Scientist: The binder covers a stretch of β-sheet and neighbouring loops on an AAA-type ATPase core domain protein from Helicobacter felis.

The target is: MDLMFEENLFYLWSNRIGQQSQAKSQEEIKFGIDGEYAFAYYHDNKQTLNQDLHRDMQGILDIDLELFTEKVGDGVHVTFRKSGTANPFSPFNVGAGVSYVAKILIIALSLKENDIFLIENPEIHLHPKAIANLASFFAKLIACKKIQLIIETHSAYFLHKLRHEVYKKNLASDAVRFFYKDQPNKNFEVIDIGAGGRLVNPNKEPISFPTGFLDVGLDELLEIM

The starting minibinder is: DPFADINPLGINILLSNDAEARRELRRVLRALYEEARRIFADPDDTPAEKLEKIRKLHVQILRAAAAGTFDLDRFEFDPDA

Here is the predicted structure of the unmutated complex.
């Protein structure tokens, strides 16, 4: 397999674009680091992506919205619609998280083996349950494909959901590693997940939660020991 | 060395609650992205050589960023290390 730029390496930075009512096509760039071409890429690939995108958006957002794209000039017009209705919604008339999640999913569902996907702040505009569902989606993605995800986040929901996925055996314990930075210019603390979903250091010794991360609510709902 | 055992087929999470530390983590990701682009652009390497360089790059960037005094803007990738 040949590894080519933006064929095997993808990046969505924190200042990326979410909502677009129109998206331009680009022949040499699939998505862009702003995600500005993602909806046009979806249009050209929707026969392979449509069903999986709809399923996973519903699983993450708990909203039954389907992405629609229509060729207009040198780009596409973008709307969302509830299943079974003809009423289109502009991306600006649904929650902002819908467009951000859709773009993450368009890229993630297009990944092939040995691909690398870099994402800053994937939880932008998402409420806690959606953040946890997004983490679960990523866990399932890497359980099914030989890919690498490198994710920057501040969300305790992300951390604890990945622990829960290891506990449930949906995610191998050695498939997840955290690099925690408590303060600027300080060393990383490396944190792994043990077989029971416990946080461990690289020597497999149990550790407590990093300072500043709350475990409220998740411990009551999760059977993490 | 925990960075030497990074699984290139999994999830690596850069985590912080501190706003400035988060900006540093984003600079780490940006440095990885920019240098990986240079590796992919090199016409003299086979796909297998590029993959090995990406693995080495990942290790070197995370090790340098872990040092606590690292200036990510002056990072130099050593493909022969």
């Amino acid at each position: 397999m040949d590894l080519m730029f933006e064929e095997n390496l993808f990046y969505l930075w924190s200042n990326r674009i979410g909502q677009q009512s129109q998206a331009k096509s680009q022949e040499e760039i699939k998505f862009g680091i702003d995600g500005e071409y993602a909806f046009a890429y979806y249009h050209d690939n929707k026969q392979t992506l449509n069903q999986d995108l709809h399923r996973d958006m519903q699983g993450i957002l708990d909203i039954d919205l389907e992405l629609f794209t229509e060729k207009v000039g040198d780009g596409v017009h973008v709307t969302f619609r509830k299943s079974g209705t003809a009423n289109p919604f502009s991306p600006f008339n649904v929650g902002a998280g819908v467009s951000y999640v859709a773009k993450i999913l368009i890229i993630a569902l297009s990944l092939k083996e040995n691909d690398i996907f870099l994402i800053e702040n994937p939880e932008i505009h998402l409420h806690p349950k959606a953040i946890a569902n997004l983490a679960s989606f990523f866990a399932k993605l890497i359980a099914c494909k030989k890919i690498q995800l490198i994710i920057e986040t501040h969300s305790a929901y992300f951390l604890h959901k990945l622990r829960h996925e290891v506990y449930k055996k949906n995610l191998a314990s050695d498939a997840v590693r955290f690099f925690y930075k408590d303060q600027p210019n300080k060393n990383f603390e490396v944190i792994d997940i043990g077989a029971g979903g416990r946080l461990v250091n690289p020597n497999k010794e149990p550790i407590s939660f990093p300072t500043g991360f709350l475990d409220v609510g998740l411990d009551e709902l999760l059977e993490i020991m | 060395d925990p960075f030497a055992d990074i699984n290139p087929l999994g999830i690596n999470i850069l985590l912080s609650n501190d706003a400035e530390a988060r900006r540093e983590l984003r600079r780490v990701l940006r440095a990885l992205y920019e240098e990986a682009r240079r590796i992919f652009a090199d016409p003299d390497d086979t796909p297998a050589e590029k993959l090995e360089k990406i693995r080495k790059l990942h290790v070197q960037i995370l090790r340098a960023a872990a040092a606590g005094t690292f200036d990510l803007d002056r990072f130099e990738f050593d493909p022969d290390a």

How do they fit together?

Colleague: Binder residues 11 to 16 form a strand that pairs with two target strands, while two helices lie alongside. All structures and binding effects here are computed, not observed. The reference means the best design so far.

Scientist: Is the mutant with Asn12 to Glu and Leu15 to Ile a stronger binder?

Colleague: Yes, it is predicted stronger and becomes the reference. Both strand positions keep their backbone hydrogen bonds. Ile15 loses target His154 but still touches Tyr180 and Phe213. Its branched side chain may suit a strand, though neither substitution is isolated.

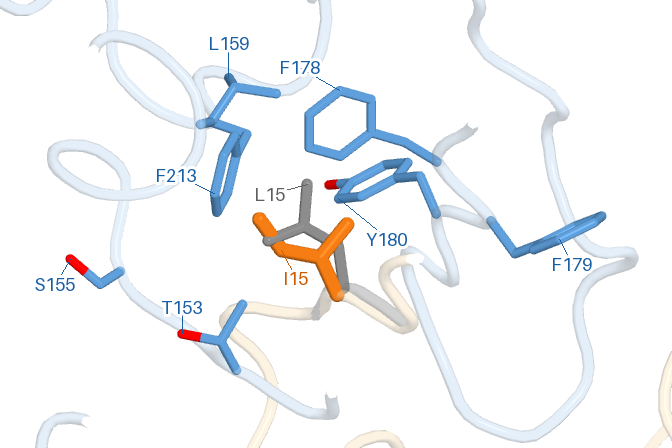
Leu15 to Ile near target Tyr180 and Phe213, with the old side chain gray, the new orange and target residues blue. Each close-up shows one of several predicted models, with close polar atoms joined by dashes; the text follows the consensus of the predictions, so the two can differ.

Scientist: Where does Glu24 to Gln, Ala36 to Tyr and Leu51 to Phe stand?

Colleague: Level with the reference, by prediction, so it stays. In the first helix, Gln24 trades a salt bridge with target Lys181 for a hydrogen bond. Tyr36 reaches target Leu9 and Ile116, and Phe51 reaches Asn114, without evident net benefit.

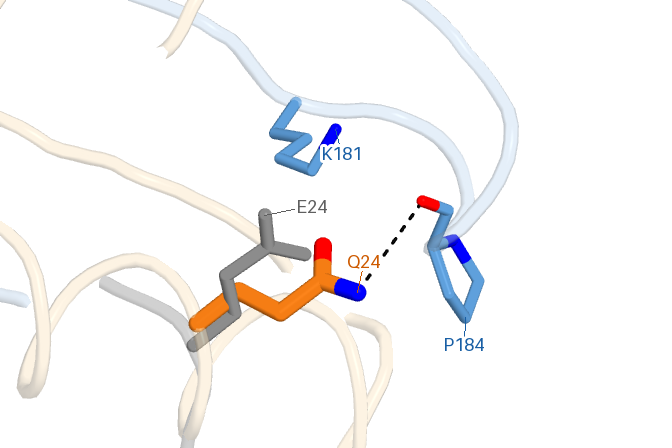
Glu24 to Gln beside target Lys181 and Pro184.

Scientist: Would Glu12 to Asp, Ala21 to Ile and Pro47 to Ser be a step backward?

Colleague: Yes, modelled binding worsens. Asp12 adds a hydrogen bond to target Gln148, Ile21 touches more of the loop around Gln183, and position 47 remains off the interface. Aspartate's poor fit to strands might outweigh those gains.

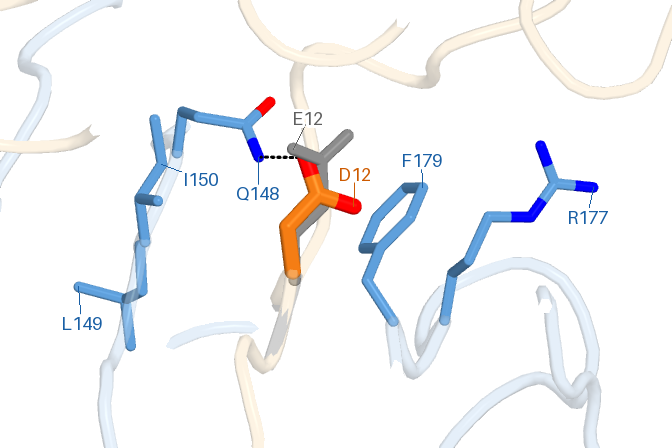
Glu12 to Asp near target Gln148 and Phe179.

Scientist: Is binding preserved, improved or reduced with Glu12 to Asp, Leu29 to Arg and Leu51 to Arg?

Colleague: Greatly reduced, in the prediction. Asp12 again bonds to target Gln148, and Arg51 reaches Asn8. Arg29 puts a charge against target Leu118 and Ile150, where leucine sat, which is plausibly costly.

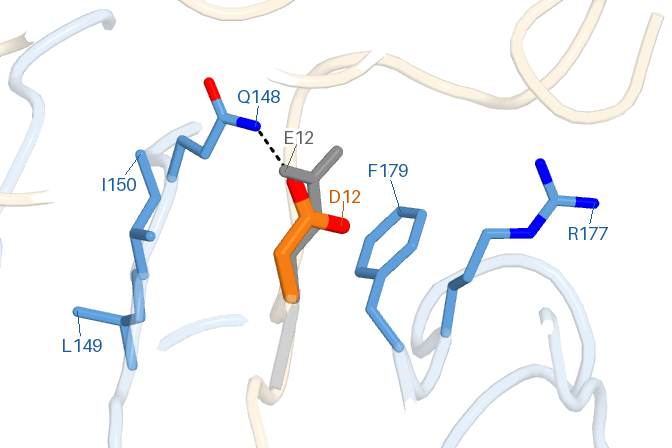
Glu12 to Asp with target Gln148, Ile150 and Phe179.

Scientist: Is Ala36 to Tyr, Pro47 to Ala and Ala66 to Asn an improvement?

Colleague: Yes, a predicted improvement, and the new reference. Tyr36 covers hydrophobic target Leu9 and Ile116, which alanine scarcely reached. In the second helix, Asn66 keeps contact with target Phe188, bonds to its backbone and adds Asn187. Ala47 makes no lasting contact. The credit cannot be divided.

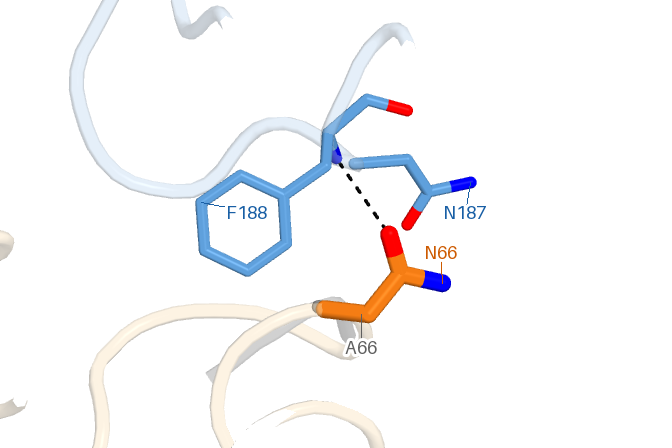
Ala66 to Asn beside target Asn187 and Phe188.

Scientist: Does Pro2 to Asp, Glu12 to Gln and Lys50 to His bind more strongly?

Colleague: No, it is predicted weaker. Gln12 keeps glutamate's contacts, and position 50 hardly meets the target either way. Asp2 loses a backbone hydrogen bond to target Arg177, so proline may help position the binder's tail.

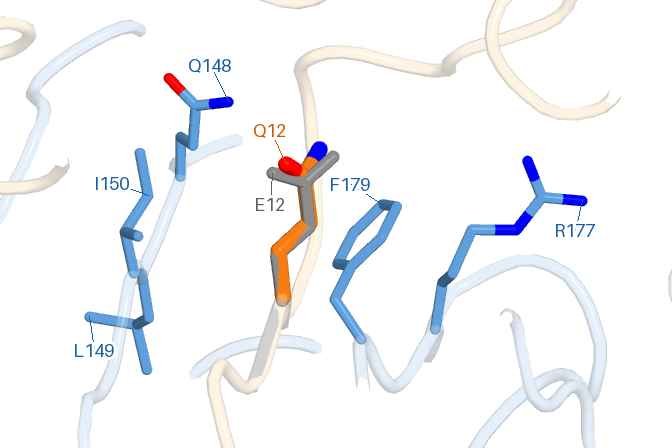
Glu12 to Gln near target Arg177 and Phe179.

Scientist: Where does Glu12 to Lys, Arg37 to Glu and Ala65 to Leu fall?

Colleague: Far behind the reference, as computed. Lys12 gains target Gln148 and Ile150, but Glu37 nearly lets go of target Phe5 and Leu9, and Leu65 loses a backbone hydrogen bond to Lys181. Those helix losses may be responsible.

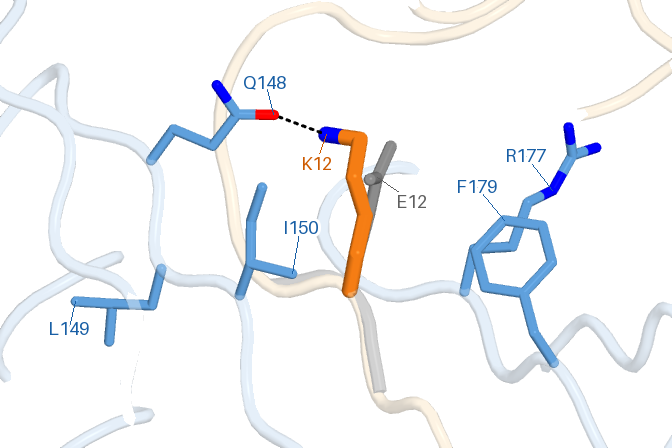
Glu12 to Lys near target Gln148 and Ile150.

Scientist: Would Ile15 to Val, Leu25 to Ile and Ala65 to Ile be a setback?

Colleague: Yes, expected binding worsens. Val15 exchanges target Phe178 for Leu159, and Ile25 adds Glu152. Ile65, like Leu65, loses the bond to target Lys181, suggesting little room there. Two β-branched residues may also strain the helices.

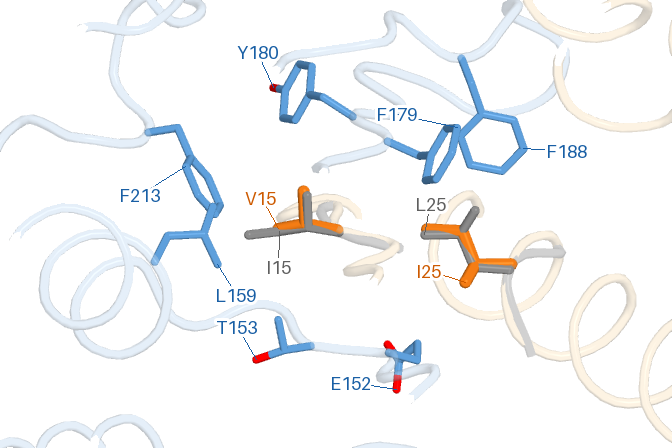
Ile15 to Val and Leu25 to Ile among target Glu152, Leu159, Phe188 and Phe213.

Scientist: What happens to binding with Leu25 to Val, Tyr33 to His and Arg37 to Glu?

Colleague: It is predicted to decrease. Val25 keeps its neighbours and adds target Glu152, but His33 loses target Ile33, and Glu37 again pulls away from Phe5 and Leu9. Shorter side chains probably cover this hydrophobic patch less well.

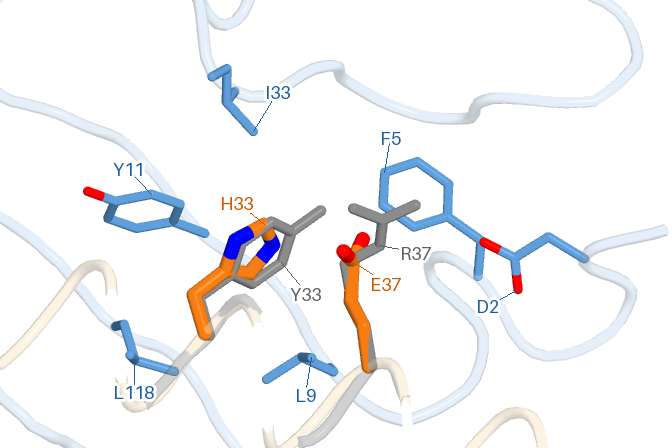
Tyr33 to His and Arg37 to Glu near target Phe5, Leu9, Tyr11 and Ile33.

Scientist: Does Glu12 to Arg, Arg22 to Ser and Tyr33 to Pro improve on the reference?

Colleague: No, it is a large predicted step backward. Arg12 reaches target Ala175 and Arg177, but Ser22 gives up salt bridges to Glu123 and Glu152. Pro33 loses target Leu9, Tyr11 and Ile33, and may distort its helix.

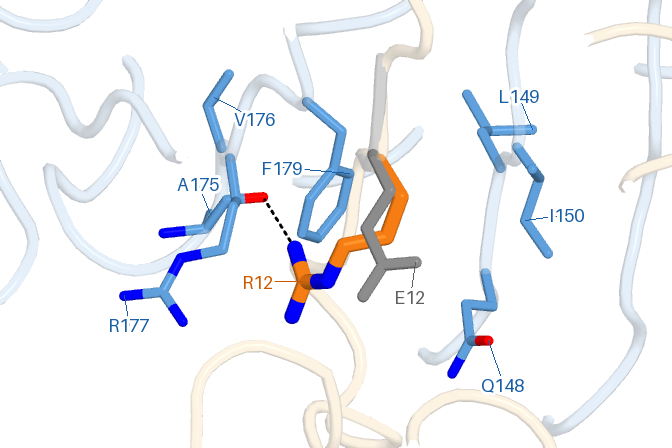
Glu12 to Arg near target Ala175, Arg177 and Phe179.

Scientist: Is the mutant with Ile11 to Leu, Asp18 to Tyr and Arg22 to Tyr stronger?

Colleague: No, weaker in the model. Leu11 leaves target Phe138 for other hydrophobic neighbours, and Tyr18, in a loop, rests against Asp182 and Gln183. Tyr22 also forfeits both salt bridges, so that acidic spot seems to favor a positive charge.

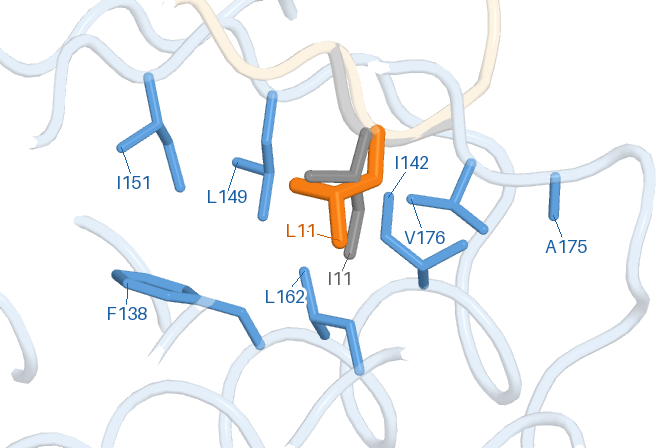
Ile11 to Leu among target Phe138, Ile142, Leu149 and Leu162.

Scientist: Where do Glu24 to Gln and Leu29 to Val leave the design?

Colleague: Level with the reference, by prediction, so neither is kept. Gln24 touches target Lys181 without the salt bridge. Val29 loses target Ile150 and Glu152 but holds Leu118 and gains Tyr11, so a smaller hydrophobic residue appears tolerable.

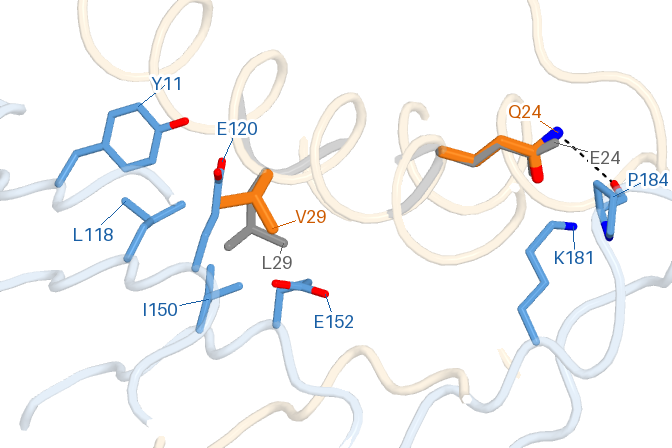
Leu29 to Val and Glu24 to Gln near target Tyr11, Leu118 and Lys181.

Scientist: Would Glu12 to Arg, Glu24 to Gln and Asn66 to Ala be a step backward?

Colleague: No, the prediction is more like standing still. Arg12 adds target Ile150, Gln24 again drops the salt bridge, and Ala66 loses Asn187 and Phe188. Arg12 alone therefore seems unlikely to explain the earlier large drop, and Asn66 may be dispensable.

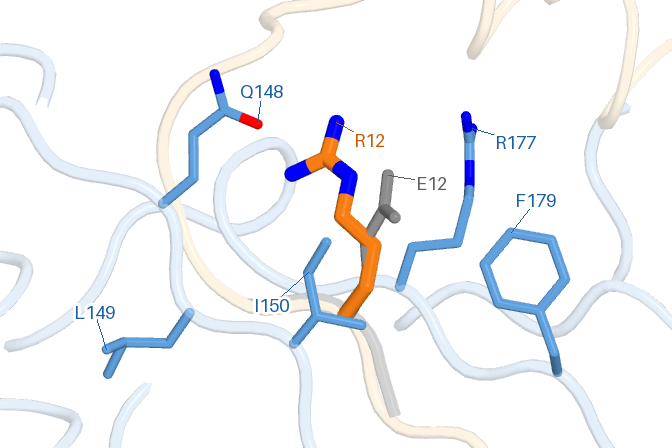
Glu12 to Arg near target Ile150 and Phe179.

Scientist: How does binding fare after Ala21 to Gly and Arg26 to Lys?

Colleague: It is predicted to be preserved, and the reference stays. Gly21 only grazes target Gln183 and Pro184. Lys26 keeps arginine's neighbours without its salt bridge to target Glu152, and binder Arg22 loses its bridge to Glu123. The contacts don't explain this tolerance.

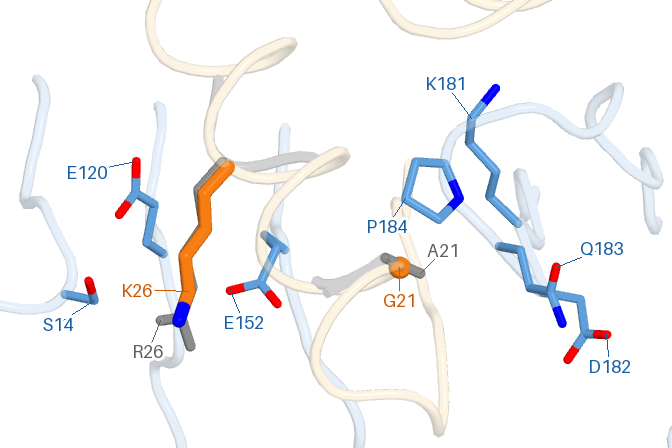
Arg26 to Lys and Ala21 to Gly near target Glu152, Gln183 and Pro184.

Scientist: Is Leu9 to Asn, Glu12 to Met and Glu24 to Gln an improvement?

Colleague: Yes, a predicted improvement, and it becomes the reference. Asn9, in the loop before the strand, keeps target Lys146 but loses Ile147. Gln24 retains only Pro184. Met12 lies against target Ile150 and Phe179. Lysine and arginine reached both too, so an uncharged, hydrophobic chain may be what helps, though no mutant isolates it.

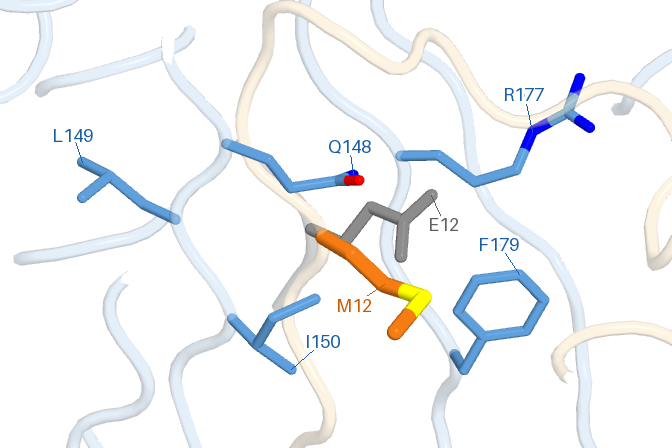
Glu12 to Met beside target Ile150 and Phe179.

Scientist: Which design is best overall?

Colleague: That last mutant, predicted to bind far better than the start, with a confidently modelled interface. It carries Leu9 to Asn, Asn12 to Met, Leu15 to Ile, Glu24 to Gln, Ala36 to Tyr, Pro47 to Ala and Ala66 to Asn.

Its sequence is: DPFADINPNGIMILISNDAEARRQLRRVLRALYEEYRRIFADPDDTAAEKLEKIRKLHVQILRAANAGTFDLDRFEFDPDA

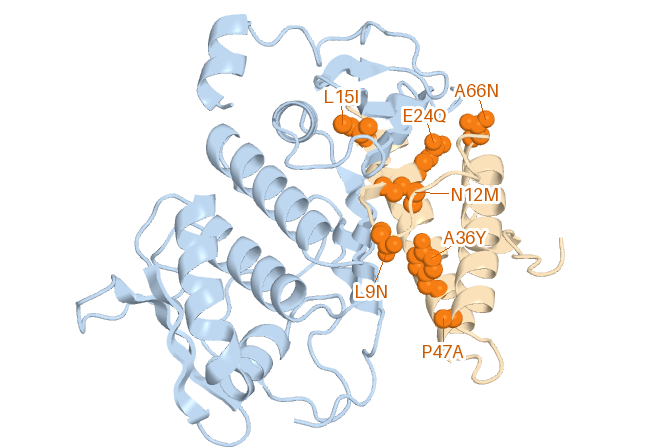
The final complex, with the target pale blue, the binder pale orange and side chains differing from the start as orange spheres.

Scientist: What does this target want from a binder?

Colleague: The predictions favor a strand paired along target Leu149 to Thr153 and Ala175 to Lys181, with hydrophobic residues at binder positions 11 to 15, including Met12 and Ile15. In the helices, they favor positively charged Arg22 facing target Glu123 and Glu152, a hydrophobic residue at 29, aromatics at 33 and 36, long Arg37 over target Leu9, and small Ala65 beside Phe188. Binder position 24 seems not to need its charge.

Because substitutions come in groups, the warnings are tentative. The predictions disfavor aspartate at binder positions 2 and 12, arginine at 29, proline at 33, glutamate at 37, bulk at 65 and replacing Arg22.